# Side-chain substitutions in a minibinder for a Paenibacillus HxlR-type protein

The target was an HTH hxlR-type domain-containing protein from Paenibacillus.

Target sequence: MLTSDTEKLFTAYRIIGTKWIIHILCTLSQGPKKFSEIYGCVPSISEAILSKRLKDLQNDNLVNRTGLTHSIQNMYELTPKGAALAAFIPCLMDWFTENMN

Starting binder sequence: PDPLTLLQQGIDRAFFAIVARDLAEDFTPAERARFDDLRDRFYASGGDDDLQEQLFPLTEKVLPTARRNREARRRRQ

This is the structural model for those sequences.
């Protein structure tokens, strides 16, 4: 593995390898959701950890809060960057299904 | 197990296998022992968040910047 590829690997793992991140991205791929809806979809996550994960995703510009100017508040949605990342998850699942039998 | 959990576990194993095989040469014996212990406990826990956070600083030691500094010192021999 090349040196620049190693640094990219570490950067990517810090984001997508952090526990629950893949579950959260997949949940939000279905459309904007309230905190409680995400909490109900992600197995075994605590509220404190979910809050931290969502804050980290916002800081990385992968998730936005929506509805702050509308009647629905505290909705979360993928940014265009987050949606692009999330689009790879089905492909990875297909690969693992075919190769991890 | 949930398919996304299985995917996450596969990603974790792939990442730390790369660290152990290709990058851990830069660990001291003590660092390697600590990495192995934390990794094994991380796997046994099903991906415990606190163990993952302890693993990150160790994996950062093998980043290209740290490796370049050690390589530069060796070239001066």
């Amino acid at each position: 593995m090349l040196t620049s590829d190693t640094e990219k690997l570490f950067t990517a793992y810090r984001i997508i390898g952090t526990k629950w991140i893949i579950h959260i991205l997949c949940t939000l791929s279905q459309g904007p959701k309230k905190f409680s809806e995400i909490y109900g979809c992600v197995p075994s996550i605590s509220e404190a950890i979910l809050s931290k994960r969502l804050k980290d995703l916002q800081n990385d510009n992968l998730v936005n809060r929506t509805g702050l100017t509308h009647s629905i508040q505290n909705m979360y949605e993928l940014t265009p960057k987050g949606a692009a990342l999330a689009a790879f998850i089905p492909c990875l699942m297909d690969w693992f299904t075919e190769n991890m039998n | 197990p949930d398919p996304l959990t299985l995917l996450q576990q596969g990603i974790d194993r792939a990442f730390f296998a790369i660290v152990a095989r290709d990058l851990a040469e830069d660990f001291t014996p003590a660092e390697r022992a600590r990495f192995d212990d934390l990794r094994d406990r991380f796997y046994a826990s099903g991906g415990d968040d606190d163990l993952q956070e302890q693993l990150f600083p160790l994996t950062e030691k093998v980043l290209p910047t740290a490796r370049r500094n050690r390589e530069a010192r060796r070239r001066r021999q």

All structures and effects on binding were predicted by computer, and none was measured.

## The binder's first and third helices

In step 1, with the starting design as the parent, Phe15Pro/Gln52Glu greatly reduced predicted binding. Binder Phe15 had rested against target Leu9, Phe10 and Tyr13, while Gln52 had hydrogen-bonded to target Tyr13 and the backbone of Gly17 and Lys19. The variant could not be placed reliably. Proline may have distorted the first helix, and glutamate lacks glutamine's hydrogen-bond donor.

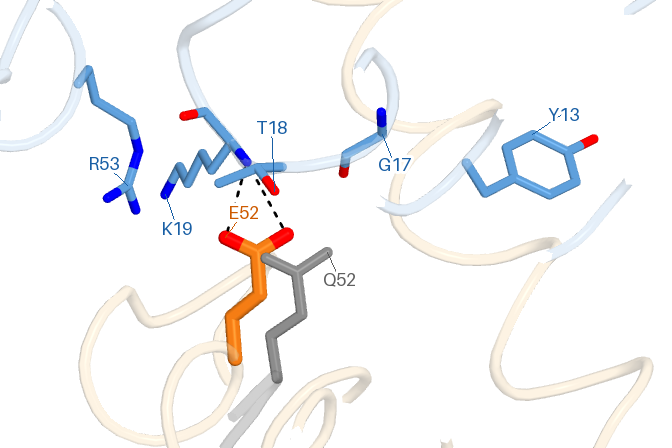
Gln52Glu near target Tyr13, Gly17 and Lys19, with the old side chain gray, the new one orange and target residues blue. Each close-up shows one of several predicted models, with close polar atoms joined by dashes; the text counts only contacts that most of the models share.

Step 2, Phe15Leu/Pro64Ala, reduced predicted binding. The smaller leucine still reached target Phe10 and Tyr13 but not Leu9, and alanine gave up proline's contacts with target Thr3, Thr6 and Glu7. New interactions elsewhere, including a salt bridge from binder Asp49 to target Lys19, apparently did not compensate.

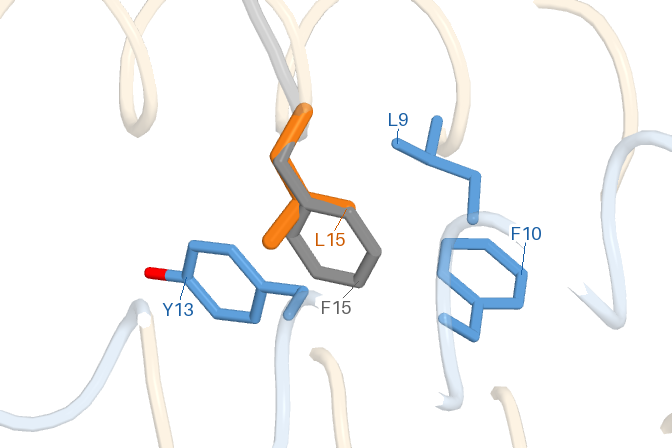
Phe15Leu beside target Leu9, Phe10 and Tyr13.

Leu4Ile/Gln8Val also lowered predicted binding in step 3. Binder Leu4 had lain against target His23, Cys26 and Met93, and Gln8 had hydrogen-bonded to the backbone of target Gly17. No dependable complex emerged, but both replacements are β-branched, which suits a helix less well, and valine's side chain cannot form hydrogen bonds.

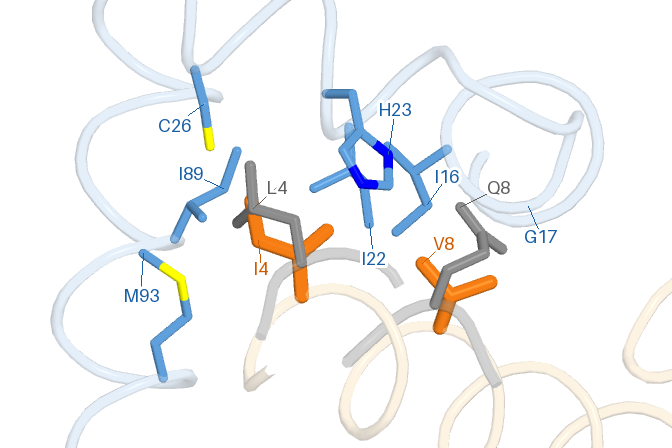
Leu4Ile/Gln8Val with target Gly17, His23, Cys26 and Met93.

With Gln8His/Phe56Leu, in step 4, predicted binding fell. Histidine preserved the hydrogen bond to target Gly17 and also touched Lys19. Leucine, in the binder's third helix, kept target Tyr13 but lost Arg14, so removal of the aromatic ring may have been the costlier change.

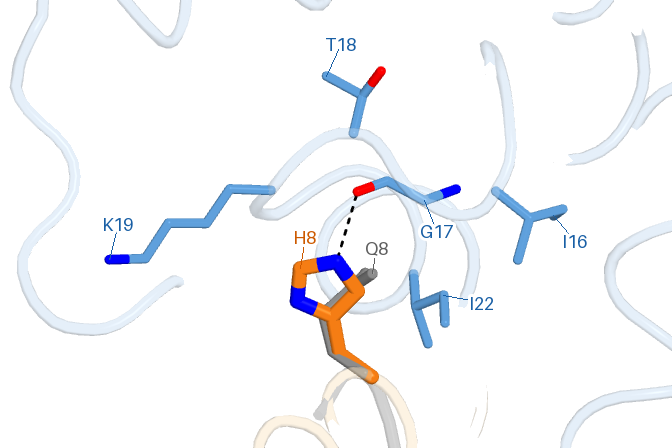
Gln8His near target Gly17 and Lys19.

Step 5 introduced Ile11Trp/Phe15Trp, and predicted binding was reduced. Both original side chains had leaned on target Tyr13. The variant's position was uncertain, perhaps because two indole rings one helical turn apart crowded the same surface.

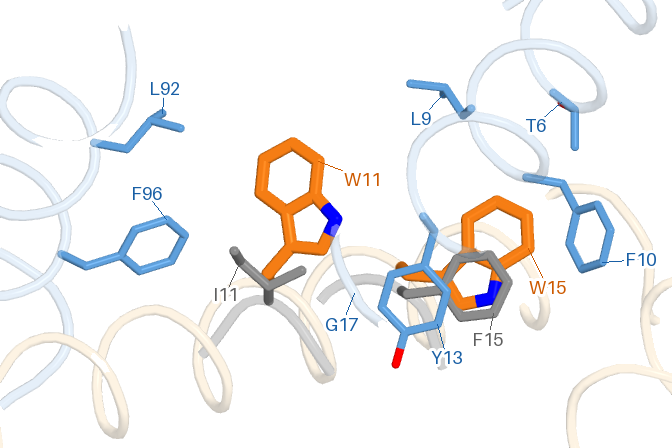
Ile11Trp/Phe15Trp among target Leu9, Phe10, Tyr13 and Phe96.

## The target surfaces around Met93 and Phe10

Leu7Val/Phe15Leu weakened predicted binding in step 6. Binder Leu7 had occupied a nonpolar patch formed by target Ile22, Met93 and Phe96, while Phe15 had covered the patch around target Phe10. Shrinking both plausibly loosened the first helix at two points, although no trustworthy structure was available to show this.

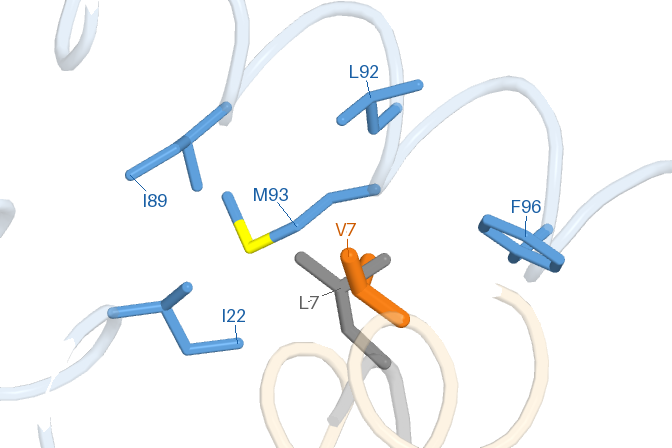
Leu7Val facing target Ile22, Met93 and Phe96.

In step 7, Leu4Tyr/Leu23Glu reduced predicted binding. Tyrosine retained target His23 and Cys26 but lost Met93. Glutamate no longer held target Thr6 and Phe10, consistent with a charged group being a poor partner for a nonpolar ring. Binder Thr59 also parted from target Phe10.

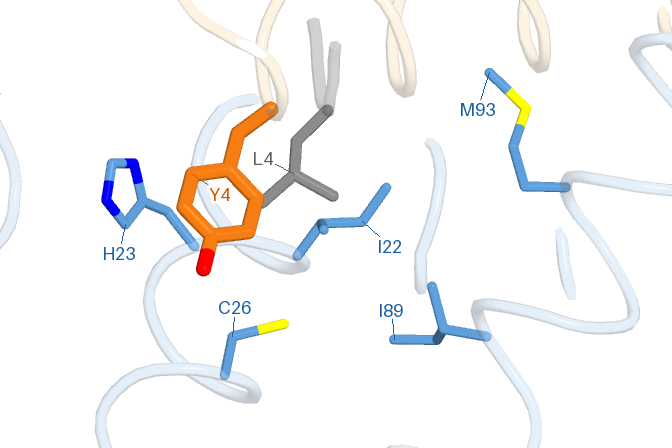
Leu4Tyr beside target His23, Cys26 and Met93.

Step 8 paired Leu7Phe/Glu60Lys and lowered predicted binding. Phenylalanine kept leucine's partners and added target Ile89 and Leu92. Lysine, however, abolished the salt bridge between binder Glu60 and target Arg14. The charge reversal may have outweighed the extra packing, but neither substitution was tested alone.

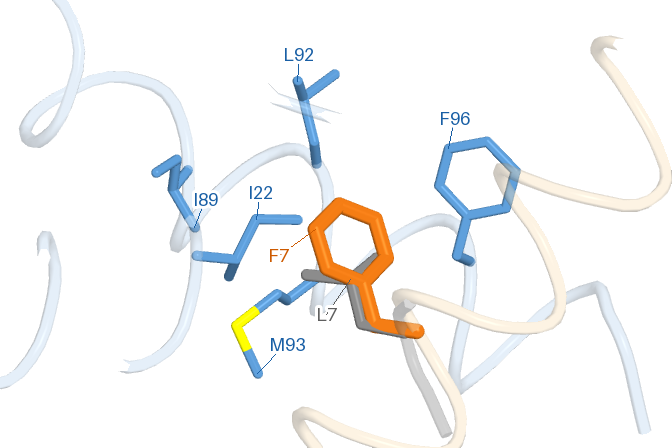
Leu7Phe among target Ile22, Ile89, Leu92, Met93 and Phe96.

After Pro3Phe/Leu63Phe, in step 9, predicted binding declined. Binder Phe3 settled against target Met93, which proline had only grazed, and Phe63 reached target Thr6 as well as Phe10. Binder Pro64 lost target Thr3, but the contacts offered no clear explanation.

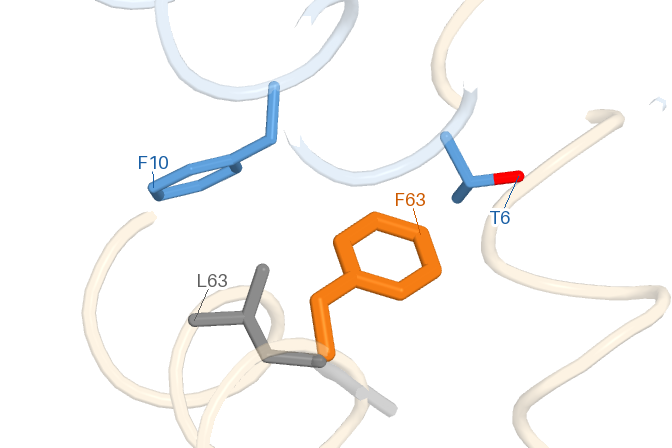
Leu63Phe next to target Thr6 and Phe10.

Gly10Val/Phe15Leu sharply reduced predicted binding in step 10. Binder Gly10 had just brushed target Phe96, and the variant had no well-defined binding mode. A branched valine may have been too bulky there, compounding the loss of the Phe15 ring from the binder.

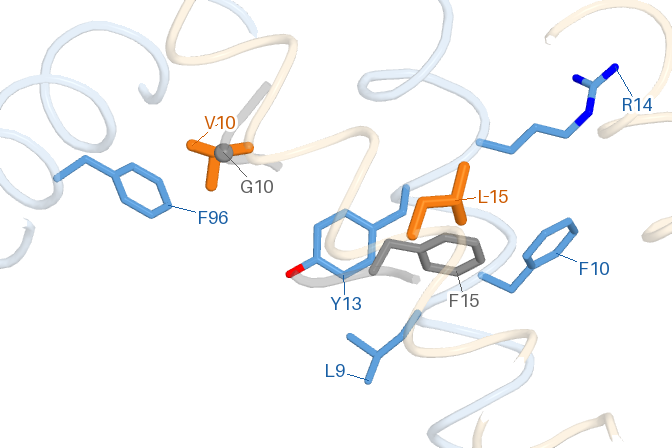
Gly10Val/Phe15Leu with target Leu9, Phe10, Tyr13 and Phe96.

## Target Gly17 and the flanking helices

Step 11, Gln8Leu/Phe56Ile, diminished predicted binding. Leucine could not supply glutamine's hydrogen bond to target Gly17, and isoleucine lacked the flat ring that had lain against target Tyr13 and Arg14. These remained inferences, since the modelled complex was unreliable.

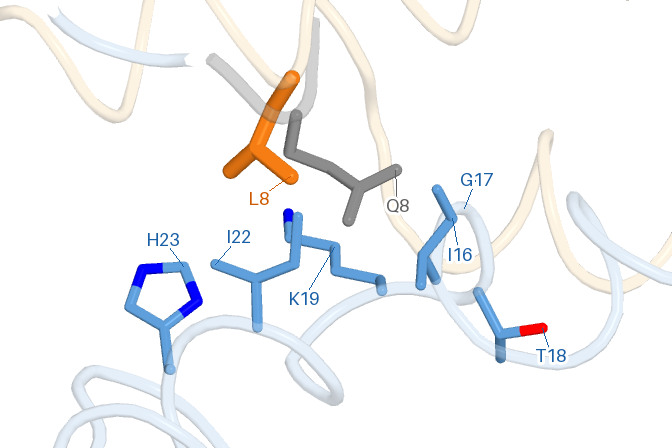
Gln8Leu near target Gly17, Lys19 and Ile22.

In step 12, Pro3Arg/Thr59Glu reduced predicted binding. Arginine made fuller contact with target Met93, and glutamate stayed against target Phe10, which gained binder Phe56 and Glu60 as neighbours but lost Leu23. Placing charges against nonpolar surfaces may have been unfavorable.

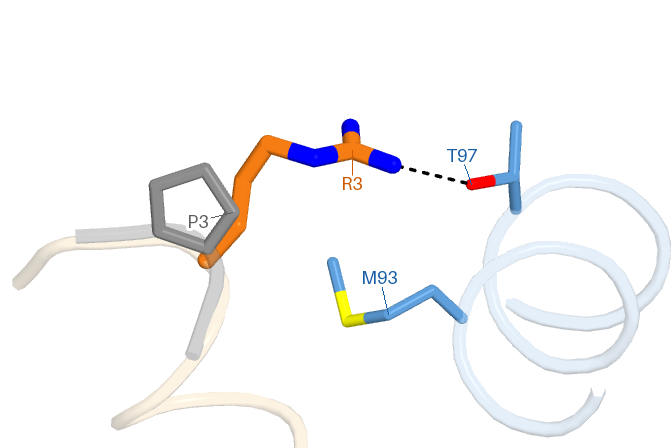
Pro3Arg beside target Met93 and Thr97.

Gln8Tyr/Arg68Tyr lowered predicted binding in step 13, so the starting design was still the parent. Binder Tyr8 exchanged the hydrogen bond to target Gly17 for bonds to target His23 and the Ile22 backbone. It possibly displaced its neighbours, since binder Asp2 lost target His23 and Leu4 lost target Cys26. Binder Tyr68 made no lasting contact.

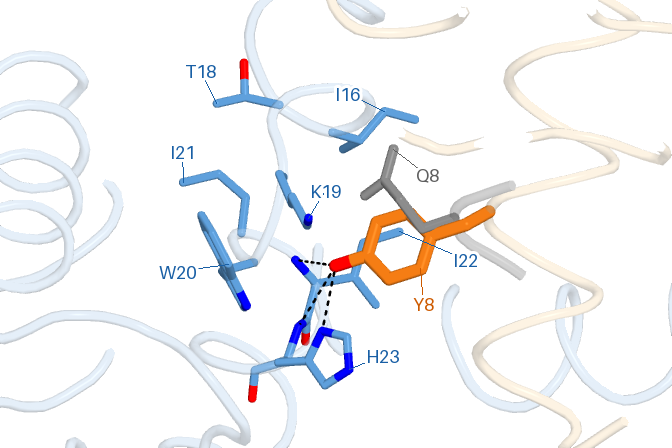
Gln8Tyr with target Ile22 and His23.

Step 14 introduced Ile11Tyr/Arg74Ala, which greatly improved predicted binding and gave a new parent. Isoleucine had touched only target Tyr13, whereas tyrosine also covered Ile16 and Gly17 and hydrogen-bonded to the Tyr13 backbone. A ring tipped with a hydroxyl plausibly suited this mixture of nonpolar surface and accessible backbone. Binder position 74 had no persistent contact before or after, but in the same helix Ala66 now met target Leu2, and Arg67 formed a salt bridge with target Glu7. Either substitution could therefore have contributed.

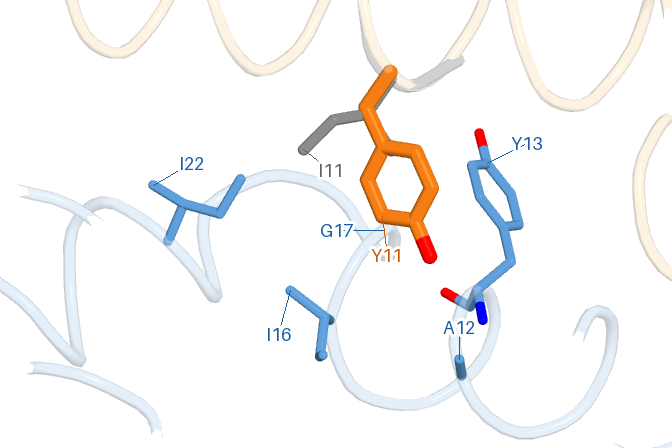
Ile11Tyr against target Tyr13, Ile16 and Gly17.

## The target's N-terminus, Tyr13 and Phe96

Applied to this parent in step 15, Arg21Asp/Leu23Trp greatly reduced predicted binding. Binder Leu23 had fitted against target Leu2 and Phe10, while Arg21 had scarcely reached target Met1. Tryptophan may have been too large for the site, although without a credible complex the charge reversal could not be excluded.

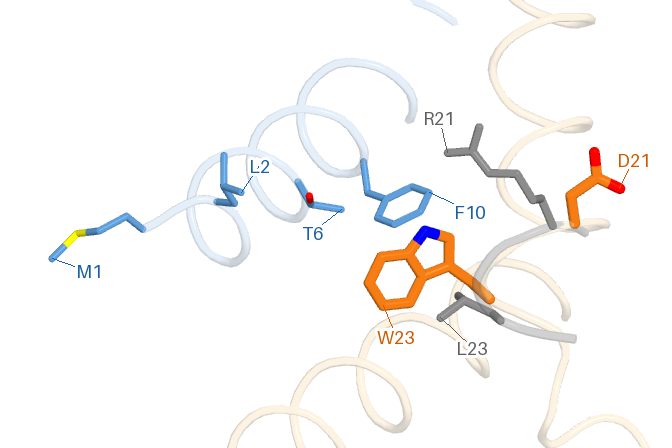
Arg21Asp/Leu23Trp near target Met1, Leu2, Thr6 and Phe10.

With Phe16Tyr/Phe42Glu, in step 16, predicted binding dropped steeply. Binder Phe16 had pressed against target Tyr13, which Phe42, in the binder's second helix, had only skimmed. The variant found no convincing placement. Glutamate may have disturbed the binder's own core, or the added hydroxyl may have fitted poorly.

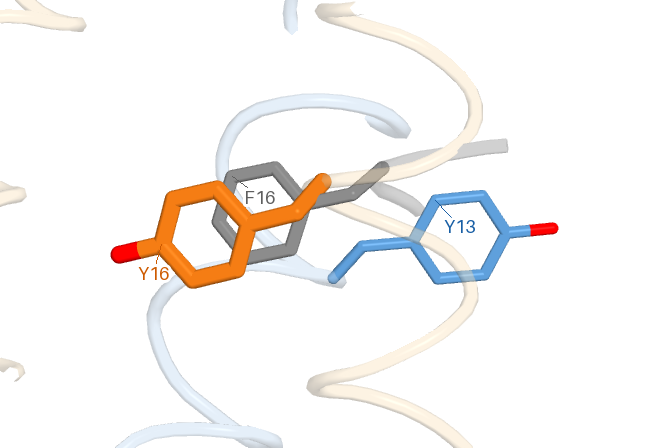
Phe16Tyr beside target Tyr13.

In step 17, Gly10Ala/Pro64Ala improved predicted binding, and both substitutions were carried forward. The new methyl group of binder Ala10 met target Phe96, apparently filling a space too small for valine. Binder Pro64 had no stable target contact to lose in this parent, unlike in step 2, and adjacent Leu63 gained target Leu2. Alanine also favors helices more than glycine or proline does, so both changes may have helped.

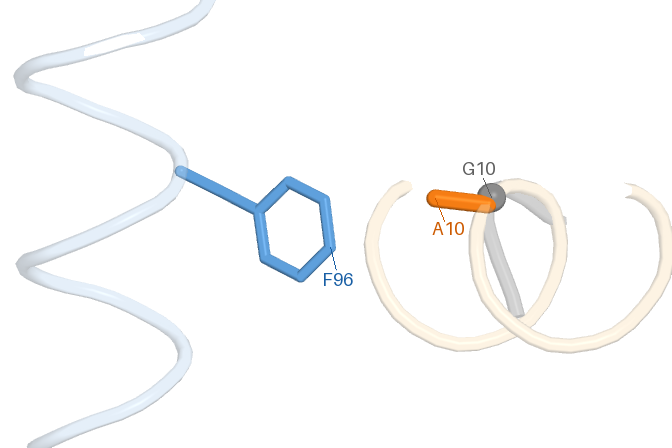
Gly10Ala facing target Phe96.

Step 18, Tyr11Ile/Glu53Arg, left predicted binding essentially unchanged, and the parent was retained. Isoleucine lost the backbone hydrogen bond and the contacts with target Ile16 and Gly17, while binder Arg53 lay near the like charge of target Arg53. New packing of binder Leu7 against target Ile22, and of Gln8 against target Gly17, may have compensated. The contacts did not fully explain this result, which cautioned against crediting tyrosine alone for step 14.

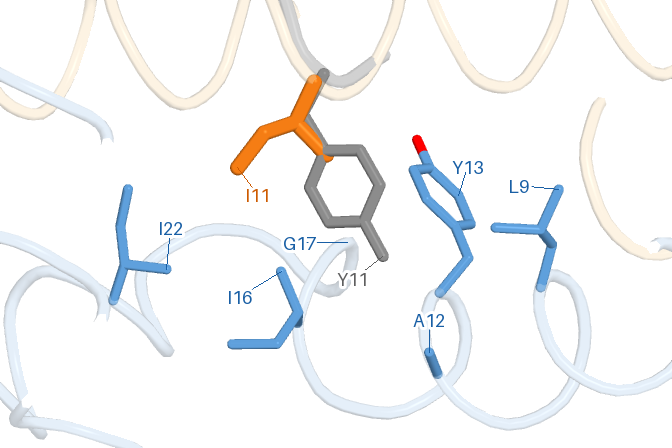
Tyr11Ile with target Tyr13, Ile16 and Gly17.

## The whole interface

The best design, from step 17, carried Gly10Ala/Ile11Tyr/Pro64Ala/Arg74Ala, and its predicted binding was greatly improved over the start.

Final binder sequence: PDPLTLLQQAYDRAFFAIVARDLAEDFTPAERARFDDLRDRFYASGGDDDLQEQLFPLTEKVLATARRNREARARRQ

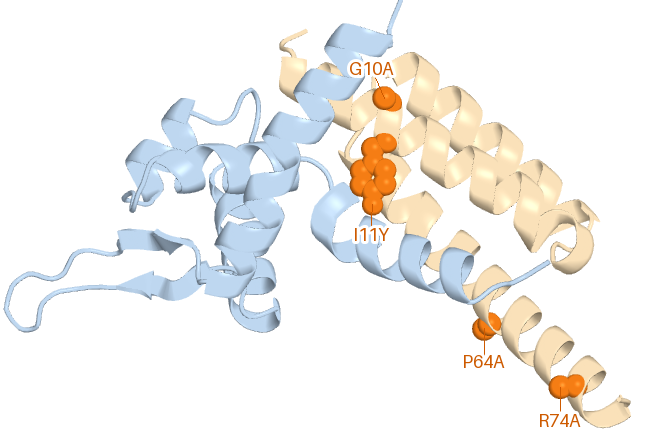
The final complex, with the target pale blue, the binder pale orange and side chains that differ from the start as orange spheres.

The predictions favored a binder whose first helix spanned two nonpolar patches. Binder Leu4, Leu7 and a small Ala10 covered the surface around target Met93 and Phe96. Aromatic Phe15 and Phe16 and aliphatic Leu23, joined by Phe56, Thr59 and Leu63 of the third helix, surrounded target Phe10 and Tyr13. Tyrosine at binder position 11 reached toward target Gly17, although a variant with isoleucine fared similarly.

Polar side chains completed the modelled interface. Binder Gln8 and Gln52 hydrogen-bonded to the target backbone around Gly17, Asp2 to target His23, and Asp12 to target Tyr13. Binder Asp49 paired with target Arg53, and Arg67 and Arg70 with target Glu7.

Because substitutions came in pairs, the warnings were tentative. The predictions disfavored replacing binder Phe15, Gln8 or Phe56, putting charges on nonpolar patches, reversing the charge opposite target Arg14, and introducing tryptophan, valine or a mid-helix proline on the binding face of the first helix.